The target is the signal recognition particle 9 kDa protein: MYIEDWDEFYDKSEQLYRTDPKRTRFSFKFRHVEGKVVLKVTNDTVNLKFQTDKENDFKRIDQINSLFFRLTTEQ

The starting binder is a nanobody (VHH): EVQLLESGGGLVQPGGSLRLSCAASGRTSSILPTGWFRQAPGKGREFVATISWILGSTYYGDSVKGRFTISRDNSKNTAYLQMNSLRAEDTAVYYCAARVTIRRDDGEYEPEQYWGQGTQVTVSS

Here is the predicted structure of the unmutated complex.
């Protein structure tokens, strides 16, 4: 499921982790031709995806990594 | 593959300062997103601070904001936690963690999290 709004993607990713912390994980892929990154947060049942733009791709990777750092220690 | 070694813990008086270090070794050639966490006896693990992978953005737990500073030295693969104005409630085992990005066979990059063994910080008269 592609989410077009960053704040929605971030909030739903956090919500998915809090619901299913054992299986929820983050990954990303580069789309080299367009210089874009596709972020994925999934627990194998729910698949959340967000495509960055060139101006924000590293910022968004950093933001999700930092979210997962914080979430994994609050358990 | 990746090993994290904390150092710099010890006994300090209230109001004092300590600097913790987290050195990363193993098969890593890149800057690592790093975090510090702590656990007091009989308590759950508490988030202290993180520094992000690419931009170096810092985030702090509310209980340490303004007193602690996370930084890194990329040439040494080391992150630091400067702890100032220490209080008795800062007494805990402090752990560092890092997230190493693993490239999978299908071209996906997946962060994997590693933990250090911990270093004791004791704040007491």

The site pairs a helical face of the target, running from F58 to T73, with a neighboring strand, F26 to F30, and nearby K40. The binder's CDR2 meets the helix, while CDR3 spans helix and strand. Numbering is sequential along each chain, without an antibody scheme. All structures and binding outcomes here are computed, with no measurements behind them.

## Variant 1

G35P+I54L+L55M alters CDR1 and CDR2. Binder G35 grazes target F69, I54 rests against F58, I61 and D62, and L55 against K59 and D62. The combination is predicted to disfavor binding. L54 keeps the same partners and P35 meets F69, but M55 loses K59 and binder T50 loses F69. Proline may displace T50, though no replacement is isolated.

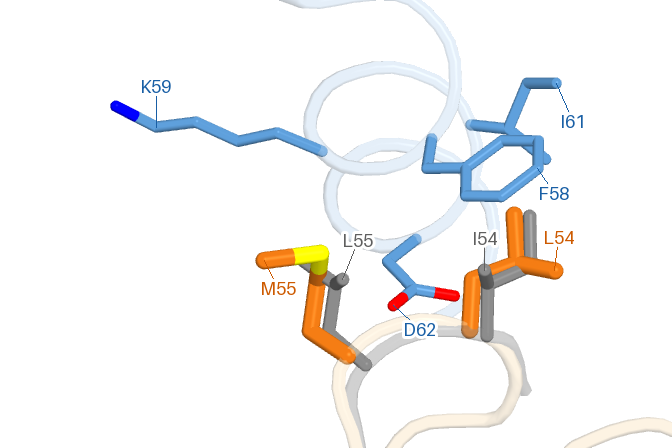
I54L and L55M near target F58, K59, I61 and D62, with old side chains gray, new ones orange and target residues blue. Only one of the repeated predictions is pictured each time, with dashes for its possible hydrogen bonds; only those that persist from model to model count as bonds in the text.

## Variant 2

Y109G+Q113E changes CDR3, where Y109 lies against target F28 and F30 and hydrogen-bonds to F28, backbone to backbone. Q113 touches target F69. Swap these in and the binder is predicted to end up much weaker. No reliable pose emerges. Glycine plausibly loosens the strand pairing by removing the ring, while glutamate brings charge beside a hydrophobic residue.

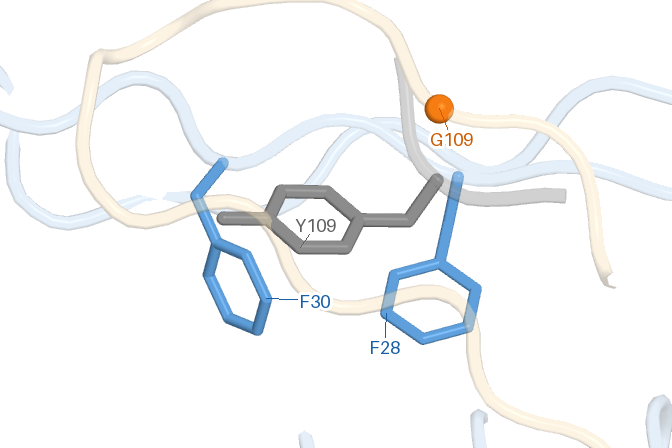
Y109G near target F28 and F30.

## Variant 3

In P33L+S52T+I54R, CDR1 residue P33 has no steady partner, S52 hydrogen-bonds to target D62, and I54 contacts F58, I61 and D62. Following these replacements, the modelled complex is more stable, and this becomes the running best. L33 reaches target N65, S66 and F69, T52 preserves the hydrogen bond, and R54 retains only F58. Binder W53 loses its contacts, while R45 gains bonds to the target backbone at T73 and Q75. Leucine covering the helix may help, but the credit is shared.

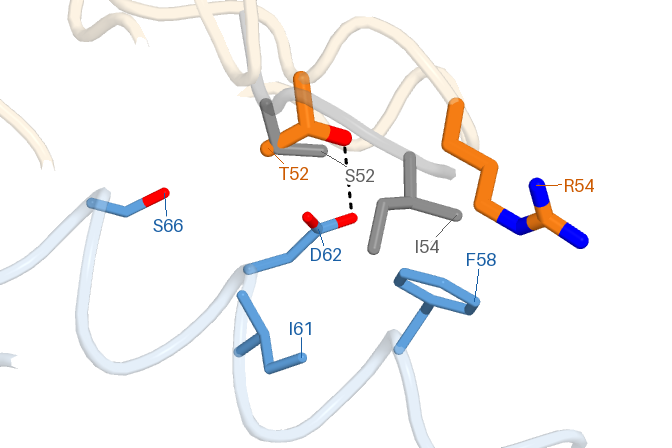
I54R and S52T near target F58, I61, D62 and S66.

## Variant 4

Y59D+Q113F replaces Y59 in CDR2, by now without a steady contact, and Q113, which touches target F69. The pair appears to improve predicted binding and is carried forward. D59 forms a salt bridge with target R70, and F113 covers F69, T72 and T73. Binder E46 gains a backbone bond to T73 as R45 loses its hydrogen bonds. Charge pairing and added hydrophobic cover could both contribute.

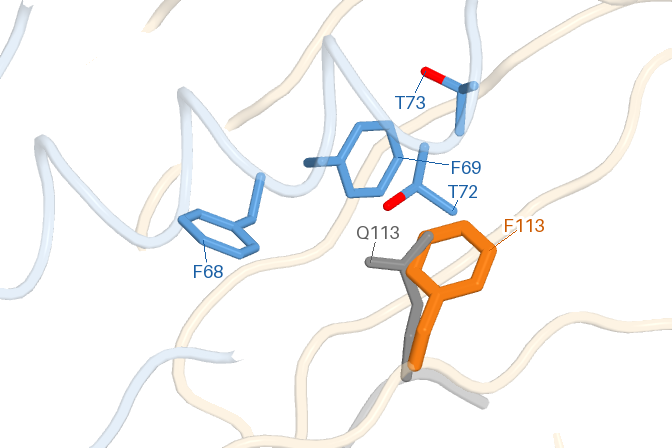
Q113F near target F68, F69, T72 and T73.

## Variant 5

T101M lengthens a CDR3 residue that only brushes target F28. The model expects binding to hold, so the running best stays. Methionine does settle against F28, but this contact seems to add little.

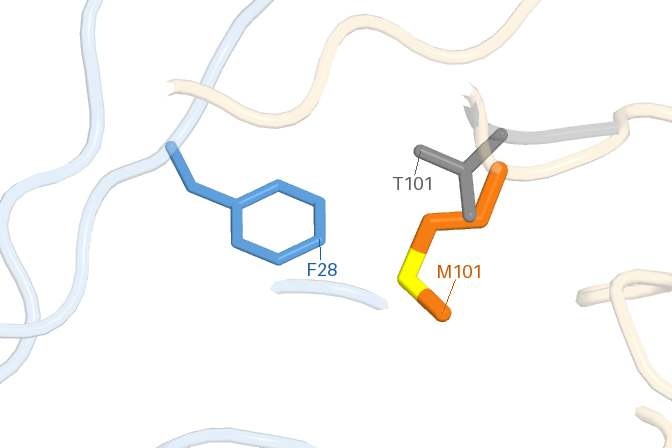
T101M near target F28.

## Variant 6

L33Y replaces the leucine resting on target N65, S66 and F69. This replacement is predicted to strongly disfavor binding. Tyrosine hydrogen-bonds to the target backbone at N65 and F69, yet binder R99 loses its bond to N65 and its contact with F68, and E46 loses its bond to T73. The larger ring probably crowds its neighbors, costing more than its new bonds return.

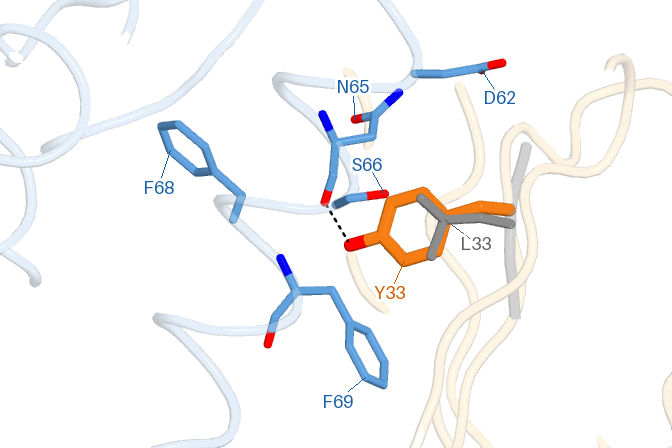
L33Y near target D62, N65, S66, F68 and F69.

## Variant 7

R99F+E108G removes charges from CDR3. R99 hydrogen-bonds to target N65 and lies along F68 and F69; E108 bonds to S27, touches K29 and forms a salt bridge with K40. Swap these in and the binder is expected to be far weaker. F99 keeps the aromatic contacts but loses N65, and G108 merely skims the strand. Losing polar anchors on both helix and strand is the likely cause.

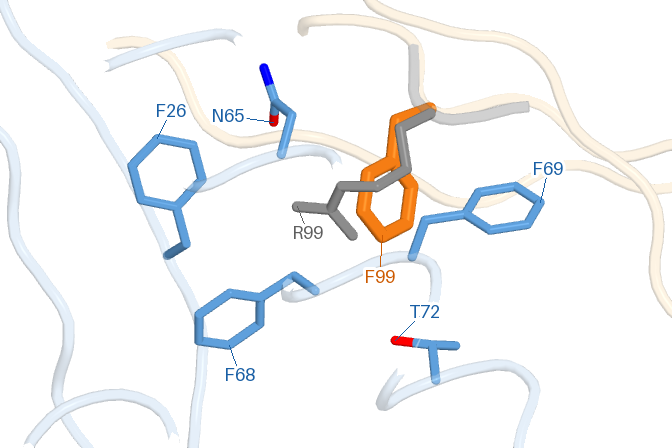
R99F near target F26, N65, F68, F69 and T72.

## Variant 8

L33I+L55F replaces the leucine on target N65, S66 and F69 and the leucine now on F58. Following this pair, the modelled complex is about equally stable, and the running best is unchanged. I33 loses F69, F55 keeps F58, and binder T52 loses its hydrogen bond to D62. Both replacements stay hydrophobic, which may explain the tolerance.

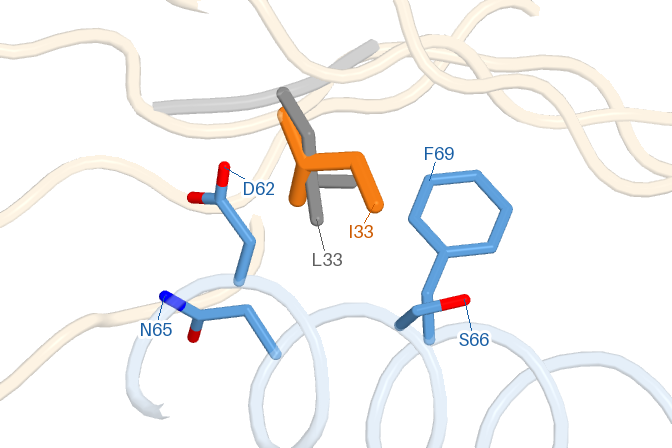
L33I near target D62, N65, S66 and F69.

## Variant 9

P111L replaces a CDR3 proline that contacts target F26, F28 and N65. It appears to improve predicted binding and joins the running best. Leucine keeps the same partners, while binder T101 gains contact with F28 and E110 loses a salt bridge to R25. The contacts alone do not explain the gain; leucine may fill the space between strand and helix better, or relax the loop.

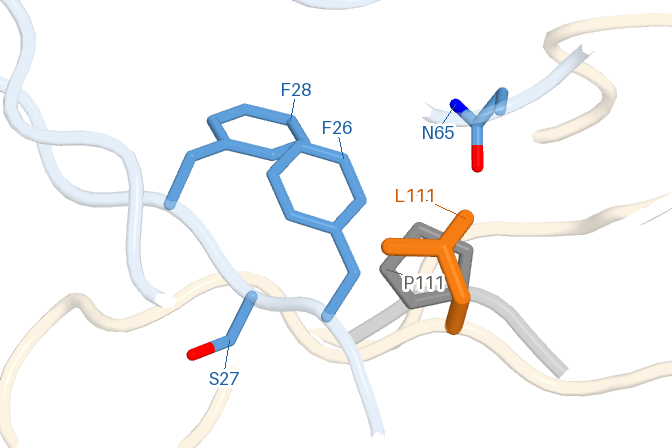
P111L near target F26, S27, F28 and N65.

## Variant 10

L33Y+G35V+A97L enlarges binder residues around target F69. L33 touches it along with N65 and S66, G35 grazes it, and A97 in CDR3 rests against it. The model expects binding to fall sharply. It finds no dependable pose, which suggests overcrowding. L33Y was already unfavorable alone, so the effects of the other replacements remain uncertain.

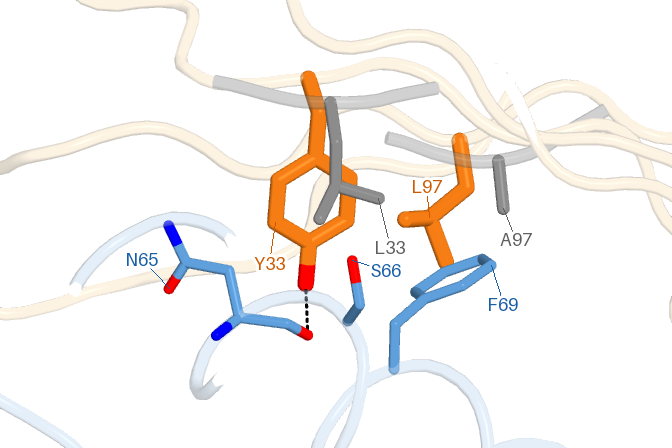
L33Y and A97L near target N65, S66 and F69.

## Variant 11

In T50R+T52S+Y109R, CDR2 residue T50 contacts target F69, T52 bonds to D62, and Y109 covers F28 and F30. Together the replacements are predicted to disfavor binding heavily. R50 gains a bond to S66 and S52 still bonds to D62. R109 keeps the backbone pairing with F28 but loses F30, and binder E46 and F47 lose their backbone bonds to T73. Bulk at position 50 may shift the framework, and arginine may substitute poorly for the aromatic ring.

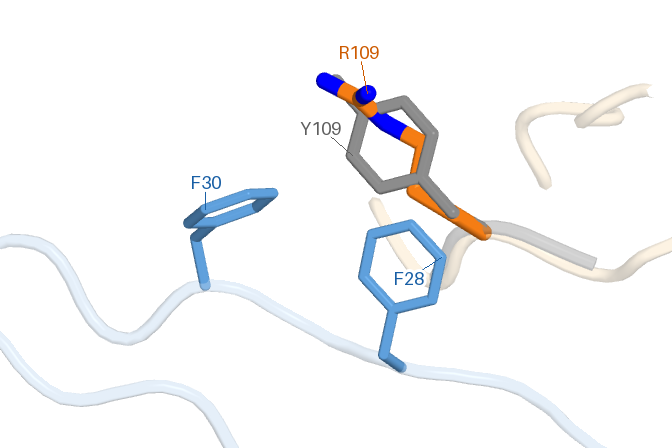
Y109R near target F28 and F30.

## Variant 12

T50F+R99Q replaces the threonine on target F69 and the arginine spanning N65, F68 and F69. Swap these in and the predicted binder ends up much weaker. F50 touches S66, F69 and R70, while Q99 bonds to the N65 backbone but misses F68. Binder E46 and Y60 lose their backbone bonds to T73 and R70, respectively. A larger residue 50 may again push the framework away, although glutamine's shorter reach could also matter.

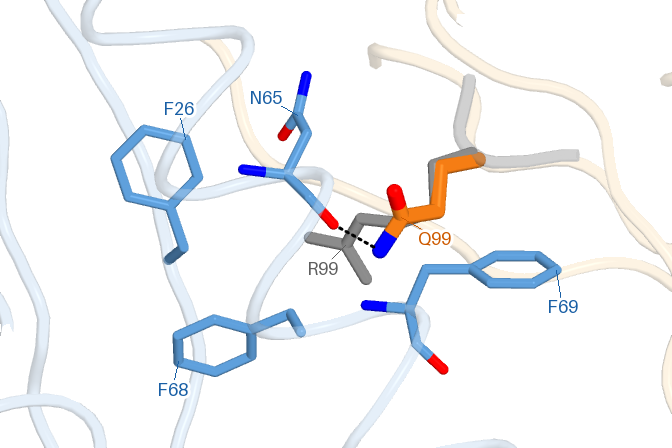
R99Q near target F26, N65, F68 and F69.

## Variant 13

T101S trims a methyl group from the threonine now against target F28. Following this replacement, the complex is predicted to be about as stable, and the running best stands. Serine makes no steady contact. Since methionine was also neutral, this side chain seems to contribute little.

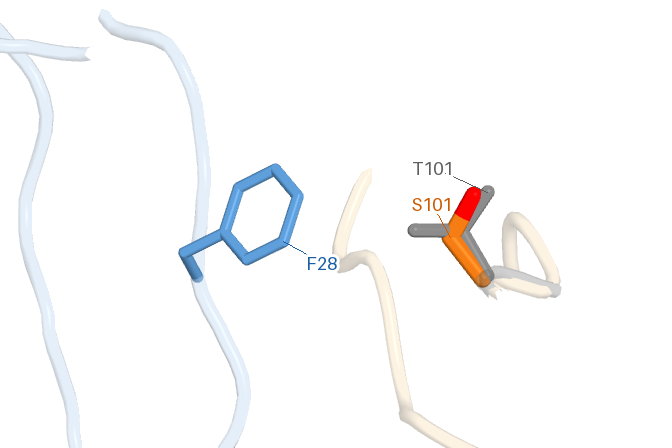
T101S near target F28.

## Variant 14

D59Q+R99F replaces the aspartate paired with target R70 and the arginine bonded to N65. The pair appears to impair predicted binding. Q59 only brushes S66 and R70, and F99 contacts N65, F68 and F69 without a hydrogen bond. Binder E46, F47 and Y60 also lose their backbone bonds to the target. Retained packing apparently cannot make up for the missing polar links.

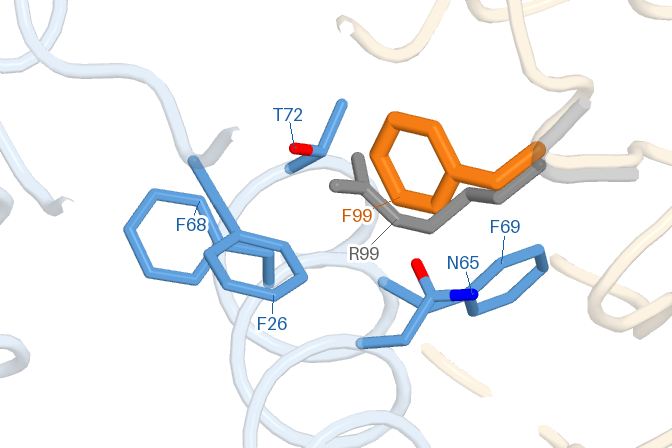
R99F near target F26, N65, F68, F69 and T72.

## Variant 15

L32D+L55F+G107P touches every CDR. Binder L32 rests on target F28, L55 on F58 and K59, and G107 skims F28 and K29. The model expects binding to drop steeply. No trustworthy pose results. L55F was tolerated in variant 8, so the likelier causes are a charge beside F28 or proline constraining CDR3.

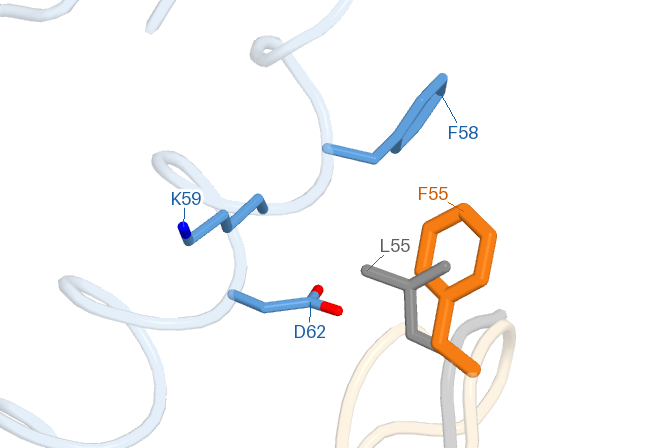
L55F near target F58, K59 and D62, with the variant laid onto the earlier design's pose.

## Variant 16

G35R+D59G replaces the glycine grazing target F69 and the aspartate paired with R70. The combination is predicted to disfavor binding severely. The model cannot place the binder with confidence. Arginine probably lacks room at position 35, and glycine cannot form the salt bridge; their effects are not separated.

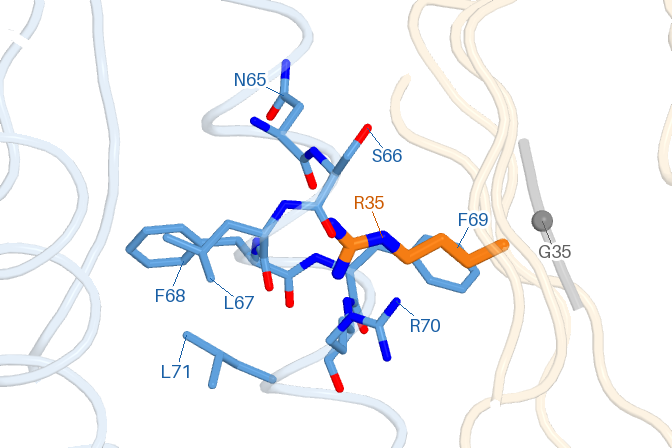
G35R near target N65 through L71, with the variant laid onto the earlier design's pose.

## Overall best design

Variant 9, carrying P33L+S52T+I54R+Y59D+P111L+Q113F, is predicted to bind far better than the start, with a confidently modelled interface: EVQLLESGGGLVQPGGSLRLSCAASGRTSSILLTGWFRQAPGKGREFVATITWRLGSTDYGDSVKGRFTISRDNSKNTAYLQMNSLRAEDTAVYYCAARVTIRRDDGEYELEFYWGQGTQVTVSS

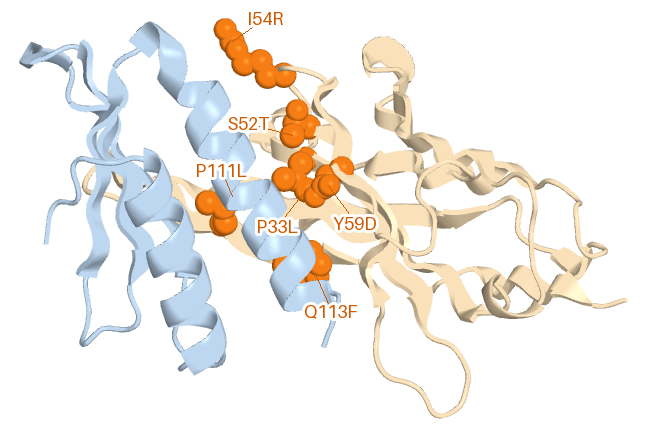
The final complex, with the target pale blue, the binder pale orange and side chains that differ from the start as orange spheres.

The predictions favor close hydrophobic cover of target F69 without crowding: an aliphatic residue at binder position 33, phenylalanine at 113, and small residues at 35, 50 and 97. Along the strand, they favor leucine at 111 against F26 and F28, leucine at 32 against F28, and Y109 covering F28 and F30 while pairing through its backbone. Position 101 tolerates varied sizes.

The favored polar links join binder D59 to target R70, R99 to N65, and E108 to S27 and K40, with framework backbone bonds to R70 and T73. Most of these preferences rest on combined replacements; the gain from P111L and the loss from L33Y are the clear isolated effects. The predictions argue against tyrosine at 33, added bulk at 35 or 50, charged replacements beside the target's aromatic strand residues, and giving up those polar links, even where new contacts appear in exchange.